# Reading a nanobody interface on a Citrobacter lipopolysaccharide core biosynthesis protein

A surface that mixes charged and nonpolar side chains poses an awkward problem: a binder has to cover the greasy parts without stripping water from charges it cannot pair. The site here, on a lipopolysaccharide core biosynthesis protein from Citrobacter, spreads such a mixture over a helix, a strand and nearby loops.

Target sequence, possibly one domain of the protein: MNILKGEPLNDINESNKEDIKACIQQLHRAGLASNDIHAGNFIRTPSGELRIIDLSCKGSLKICQANDILVLQNKYHMNIEGQGLVYKLIQLKEKFRRLSRKMRGK

Starting nanobody (VHH): EVQLVESGGGLVKPGGSLRLSCAASGFTVSQETLAWFRQAPGKEREFVSKITVLGGAMYADSVKGRFTISRDNAKNSLYLQMNSLRAEDTAVYYCARDLNFIDRDLFIWGQGTLVTVSS

The two are predicted to dock like this:
Amino acid sequence: MNILKGEPLNDINESNKEDIKACIQQLHRAGLASNDIHAGNFIRTPSGELRIIDLSCKGSLKICQANDILVLQNKYHMNIEGQGLVYKLIQLKEKFRRLSRKMRGK
Amino acid sequence: EVQLVESGGGLVKPGGSLRLSCAASGFTVSQETLAWFRQAPGKEREFVSKITVLGGAMYADSVKGRFTISRDNAKNSLYLQMNSLRAEDTAVYYCARDLNFIDRDLFIWGQGTLVTVSS
């Protein structure tokens, strides 16, 4: 039974994307990562604050943070950018993977 | 290195006003949720006010209408304007970087500035 005050988000959309972006950027600046970005991991409190739960990073922090950004960019189409060499390499790998799939059959 | 340094505390009569300042270094105030807390002698530290990244301000019921939180991004500073001060507002006031959005009691604290409200 969930004892947290508030409700999970039903989806990530235009009405909450700026809150989610700010929440993830704050999380990353605090040296943490979600590594499991979906609406159910964001709780809207009765006061209107957005909270994040169920942090799932078990490996490299930089890789987890890069994955967070790429999910927000690619799945949720947010205007957000990561930082550093690890992020840039993972971003480039993902762009080539998507391009390769597009050329082969889509 | 993240640092928060409070200033502006002092002695003031009931009904008076003070403006507290919190100078931040090692991070950008516009990118963080920031808060004021206070602690009277022998009591637990209690929430006073917070301001979110998107600019939303929240206040404890005991200070609503009397206190105003704000920030100045150019000076990288957080402020608390305190009006209509009362004896029960006497406390050490702390500026904090509020990380509680991750469902934990995580705060990075300044050293505090003493406010005394007395006749």

All structures and binding outcomes below are computed predictions, and none has been measured. Residues are numbered sequentially along each chain, not by an antibody scheme. Substitutions are always in the nanobody, and each variant is made from the parent, meaning the best design so far.

## CDR3 and its partners in CDR2

The first variant is Ile102Trp/Asp103Met, in CDR3. The starting design has no reliable placement on the target, so neither old residue has assignable contacts. The variant ranks lower and is also placed unreliably, leaving no structural explanation.

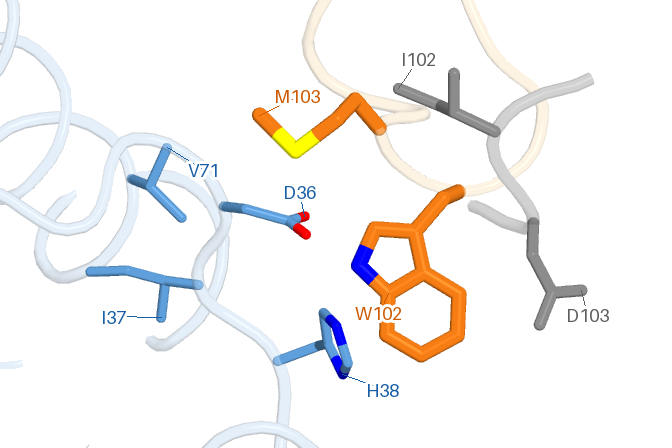
Ile102Trp/Asp103Met, with the old binder overlaid on the new pose, showing old side chains in gray, new ones in orange and target Asp36, Ile37, His38 and Val71 in blue. These views use one predicted model apiece and draw its polar contacts as dashes; the discussion ignores those that don't recur across predictions.

Gly56Arg/Asn100Ser, from the same unplaced start, adds a positive charge to CDR2 and shortens a polar side chain in CDR3. The modelled interaction gets much stronger, and this becomes the parent. Arg56 finds no consistent partner, and Ser100 only grazes target Arg51. These contacts do not explain the gain, and neither substitution can be credited alone.

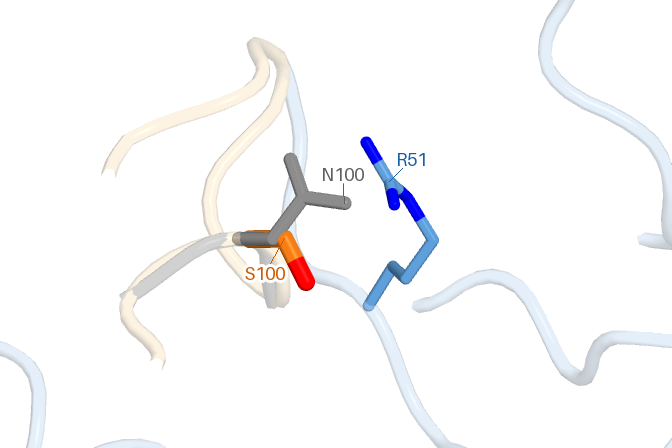
Asn100Ser beside target Arg51.

Leu54Val/Ile102Val trims two nonpolar side chains. In the parent, Leu54 of CDR2 lies against target Glu18 and Asp19, while Ile102 meets target Leu27 and Leu32. The variant scores far below the parent and has no dependable pose. Valine may be too short to maintain packing at one or both positions.

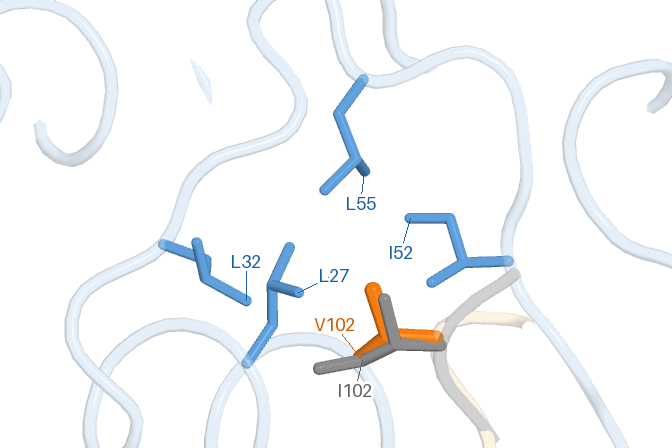
Ile102Val with target Leu27, Leu32, Ile52 and Leu55.

Phe101Ile replaces a CDR3 ring that nestles among target Cys23, Gln26, Leu27 and Ile52, at a position whose backbone also hydrogen bonds to that of Ile52. It ranks far worse, and the nanobody's placement becomes uncertain. A smaller, branched side chain probably cannot fill the space between helix and strand.

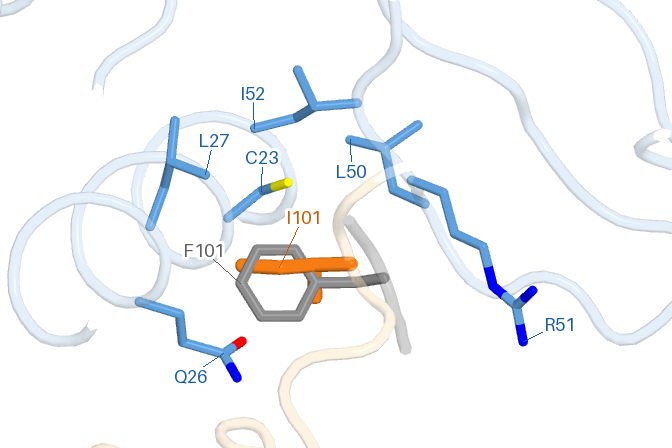
Phe101Ile among target Cys23, Gln26, Leu27 and Ile52.

Phe101Trp offers those same target residues a larger aromatic ring. The modelled interaction gets much weaker, again without a trustworthy pose. Taken with isoleucine, this suggests a space that fits phenylalanine's size and shape, where being nonpolar or aromatic is not enough.

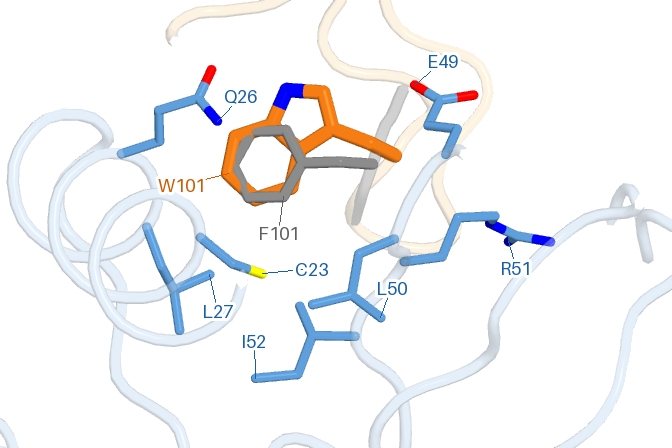
Phe101Trp among target Cys23, Gln26, Leu27 and Ile52.

Asp105Glu lengthens an acidic CDR3 residue that has no persistent contact with the target. The ranking is essentially unchanged, so the parent stays. Glutamate finds no partner either, which probably explains the indifference.

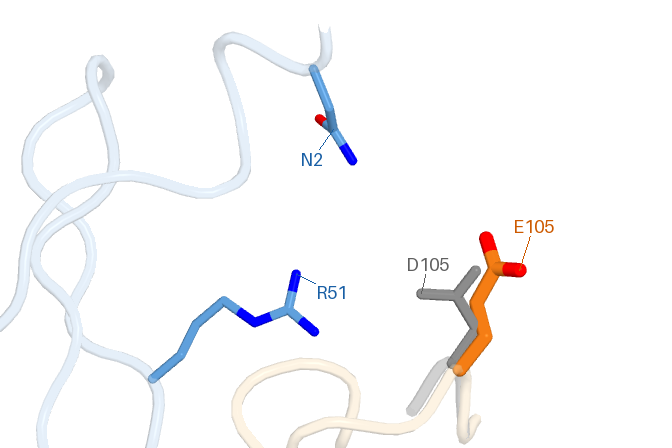
Asp105Glu with target Asn2 and Arg51.

## Around target Gln26

Thr33Gln alters a CDR1 residue that hydrogen bonds to target Gln26 through both backbone and side chain. This variant scores below the parent. Gln33 retains only the backbone bond, and although nanobody Leu54 picks up target Ala22, that apparently does not make up for losing threonine's hydroxyl.

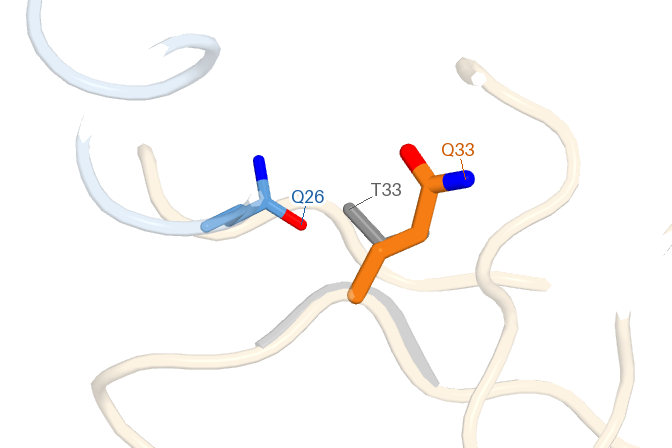
Thr33Gln beside target Gln26.

Thr52His puts an imidazole ring at a CDR2 position with no lasting target contact. It ranks far higher and is carried forward. His52 brushes target Asp19, Gln26 and Glu49, while target Ala22 trades its contact with nanobody Val53 for one with Leu54. The polar ring may suit these acidic surroundings and reseat the loop, though such light contacts only partly explain so large a gain.

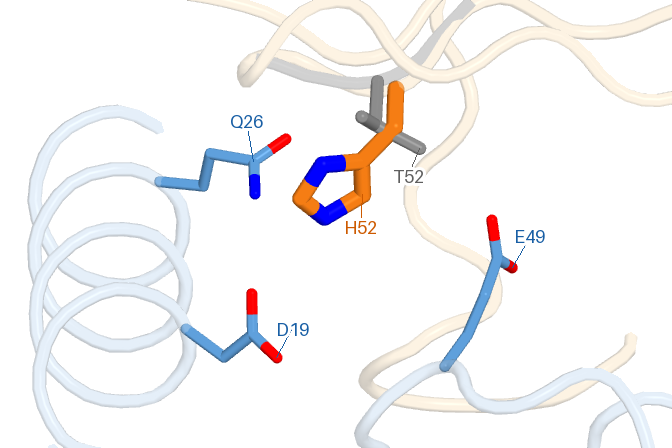
Thr52His with target Asp19, Gln26 and Glu49.

Phe101Val/Arg104Ile shrinks the residue lodged against target Cys23, Gln26, Leu27 and Ile52, and removes a CDR3 charge that has no regular partner. The pair ranks far lower, with no reliable pose. Loss of the ring is the likelier cause given the earlier substitutions at 101, but Arg104Ile is not tested separately.

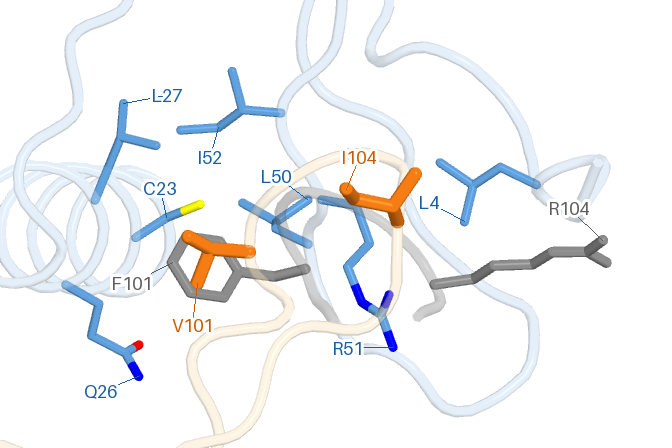
Phe101Val/Arg104Ile with target Leu4, Cys23, Gln26, Leu27 and Ile52.

## Along the target helix, from Glu18 to Ala30

Glu32Asp/Leu54Ile shortens the CDR1 acid that forms a salt bridge with target Arg29 and reshapes the leucine resting on target Glu18, Asp19 and Ala22. The modelled interaction gets much weaker. Asp32 keeps the bridge, but Ile54 only skims its neighbours, and nanobody Arg97 loses a hydrogen bond to the backbone of target Arg29. Reach or branching seems to matter even when the chemistry is conserved.

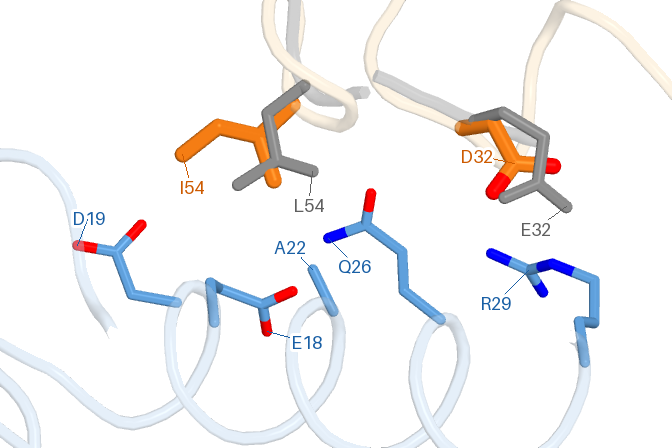
Glu32Asp/Leu54Ile with target Glu18, Asp19, Ala22 and Arg29.

Arg56Tyr exchanges an arginine, which in this parent forms a salt bridge with target Asp19, for a neutral ring. It ranks worse. Tyr56 makes only glancing contact with target Glu49, although nanobody Asp103 gains a backbone hydrogen bond with target Ile52. The lost charge pairing is the likely cost.

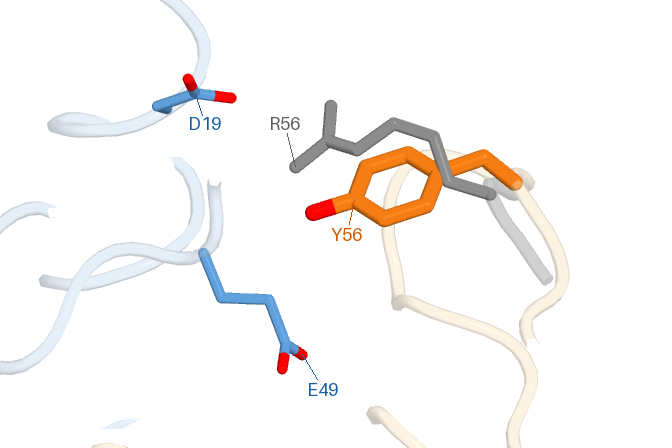
Arg56Tyr with target Asp19 and Glu49.

Glu32His/Met58Tyr changes both the acid paired with target Arg29 and a CDR2 methionine lying against target Glu49. The result scores far below the parent. Both new rings touch the same partners, but the salt bridge is gone, as is nanobody Arg97's bond to Arg29. Weaker anchoring of Arg29 is plausible, though tyrosine may contribute to the drop.

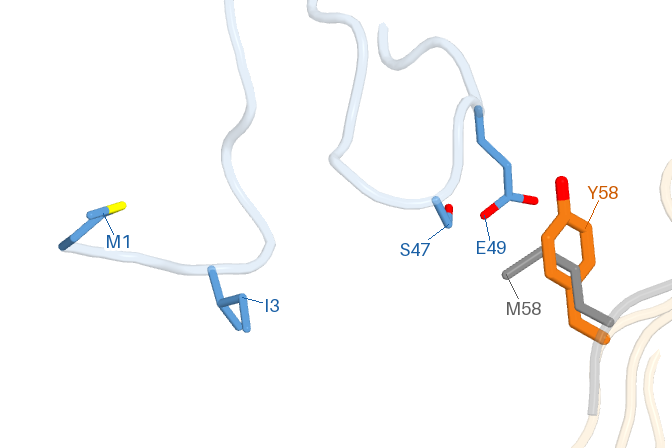
Met58Tyr with target Met1, Ile3, Ser47 and Glu49.

Thr33Val keeps threonine's shape but puts a methyl in place of the hydroxyl bonded to target Gln26. It ranks far worse. Val33 hardly reaches Gln26, and even the backbone bond disappears. Nanobody Leu54, Arg97 and Leu99 also lose their respective contacts with target Ala22, Arg29 and Ala30. Together with Thr33Gln, this suggests that the hydroxyl helps seat the nanobody along the helix.

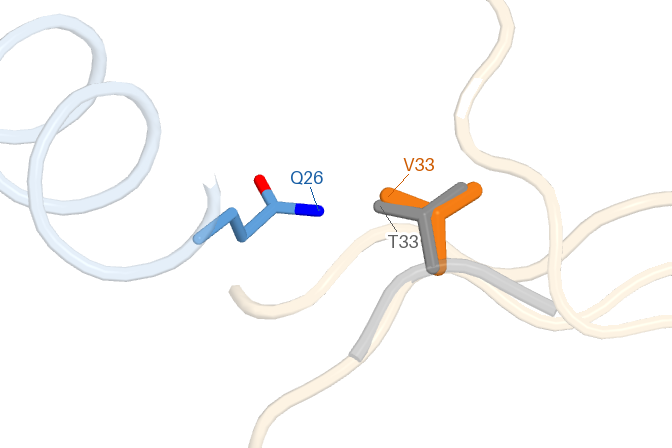
Thr33Val beside target Gln26.

Lys50His/Ile102Tyr replaces a CDR2 lysine that bridges to target Glu49 and enlarges the residue touching target Leu27 and Leu32. The modelled interaction weakens greatly, and the pose becomes uncertain. Tyrosine may crowd the leucines, but that cannot be separated from the loss of lysine.

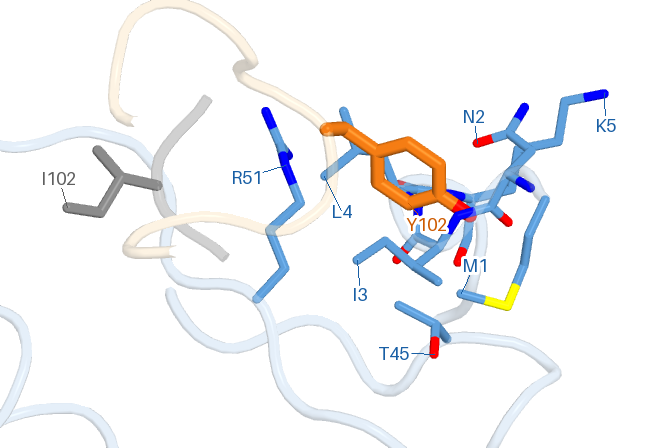
Ile102Tyr, with the variant overlaid on the parent's pose, near target Met1, Ile3, Leu4 and Arg51.

Leu99Trp adds bulk where CDR3 rests on target Ala30. This variant ranks far lower. Trp99 still contacts Ala30, but nanobody Arg97 loses its bond to the backbone of target Arg29, perhaps because the large ring displaces the neighbouring stretch of loop.

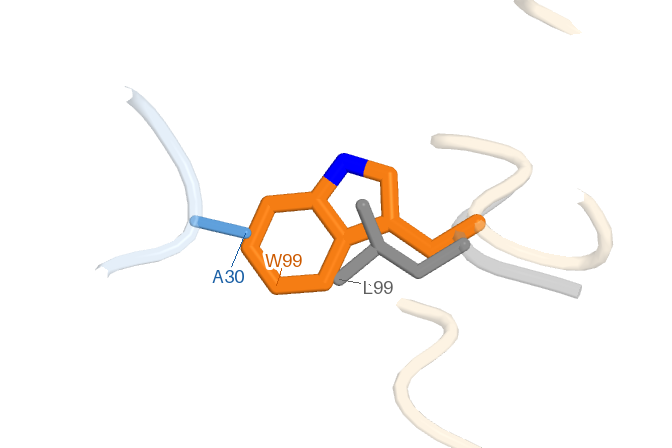
Leu99Trp beside target Ala30.

## CDR2 opposite target Glu49

Met58Leu puts a branched hydrocarbon where methionine leans on target Glu49. It scores about level with the parent and is not kept. Leucine makes the same contact, so the sulfur appears dispensable.

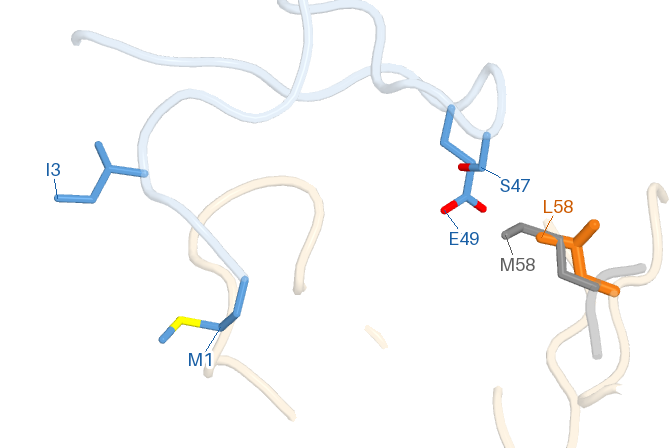
Met58Leu with target Met1, Ile3, Ser47 and Glu49.

Met58Asp/Ile102Met brings an acid to the position facing target Glu49 and a flexible chain to the one facing target Leu27 and Leu32. It ranks far worse and cannot be placed with confidence. Charge repulsion, looser nonpolar packing or both could be responsible.

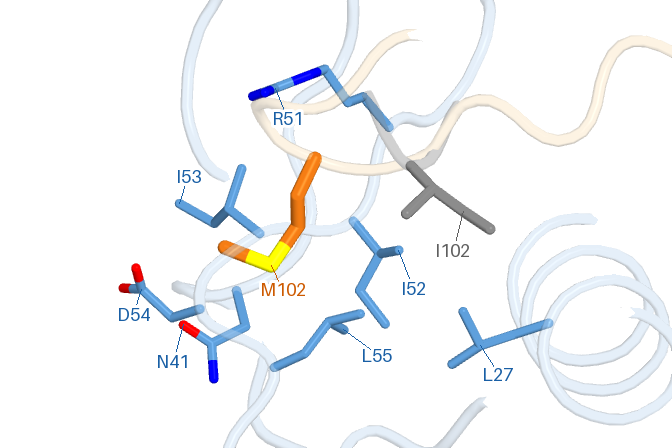
Ile102Met, with the variant overlaid on the parent's pose, near target Leu27, Arg51, Ile52 and Leu55.

Met58Asn swaps the methionine against target Glu49 for a short, neutral amide. The ranking hardly moves, and the parent is retained. Asn58 only just reaches Glu49, suggesting that methionine's packing there contributes little.

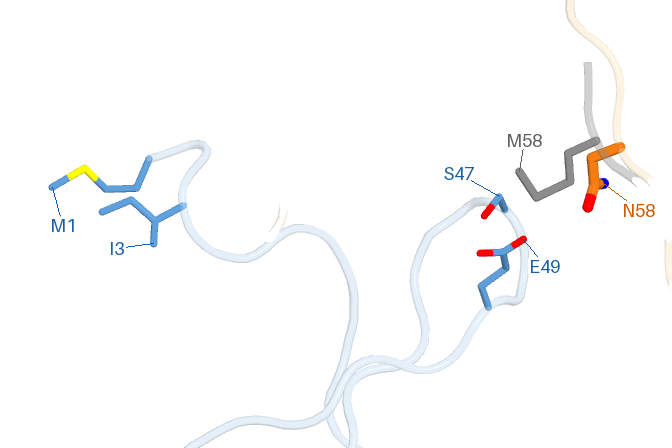
Met58Asn with target Met1, Ile3, Ser47 and Glu49.

Met58His presents target Glu49 with a polar ring in place of that methionine. The modelled interaction gets stronger, and the substitution is kept. His58 both lies against Glu49 and hydrogen bonds to it. Nanobody His52 now settles against Glu49 too, and Arg56 gains a salt bridge to it as Lys50 loses one. Histidine probably helps by combining reach with hydrogen bonding, a pairing that leucine and asparagine do not achieve here.

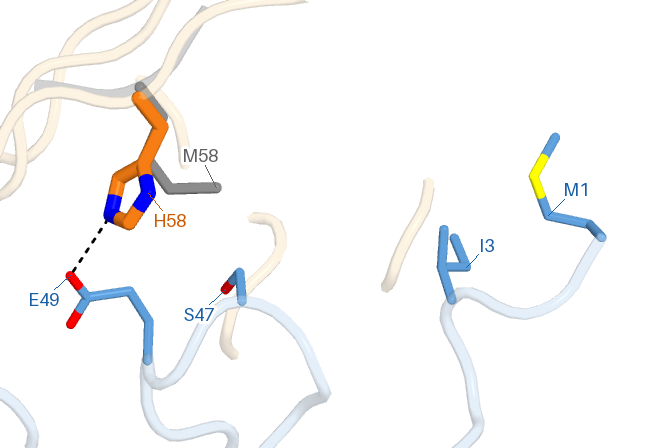
Met58His with target Met1, Ile3, Ser47 and Glu49.

## The whole interface

The best design is the start plus Thr52His/Gly56Arg/Met58His/Asn100Ser. It ranks far higher than the start, and its interface is predicted with confidence.

Final sequence: EVQLVESGGGLVKPGGSLRLSCAASGFTVSQETLAWFRQAPGKEREFVSKIHVLGRAHYADSVKGRFTISRDNAKNSLYLQMNSLRAEDTAVYYCARDLSFIDRDLFIWGQGTLVTVSS

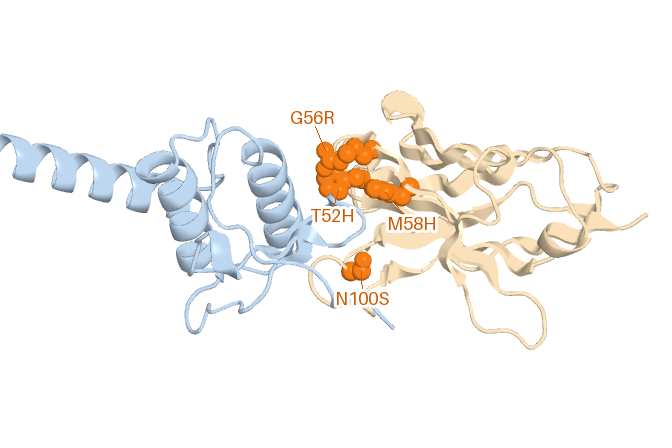
The final complex, with the target in pale blue, the nanobody in pale orange and the side chains that differ from the start as orange spheres.

In CDR3, the predictions favor closely fitted nonpolar side chains. Phe101 sits among target Cys23, Gln26, Leu27 and Ile52 and pairs its backbone with the strand. Ile102 covers target Leu27 and Leu32, Leu99 meets target Ala30, and Arg104 lies against target Ile3.

In CDR1, they favor specific polar partners for the helix: Thr33's hydroxyl for target Gln26, and Glu32's acid, with Gln31 alongside, for target Arg29. In CDR2, they favor positive charge and hydrogen bond donors facing the target's acids, with Arg56 bridging Asp19 and Glu49, and His52 and His58 against Glu49. Nanobody Val53 and Leu54 add packing along the helix.

The predictions argue against resizing Phe101, enlarging Leu99 to tryptophan, or removing the hydroxyl of Thr33 or the charge of Arg56. Changes at nanobody positions 32, 54 and 102 also accompany lower rankings, but only ever in pairs, so that evidence is less direct. Position 105 tolerates either acid, and position 58 accepts several neutral side chains, with histidine ranking highest among those tried.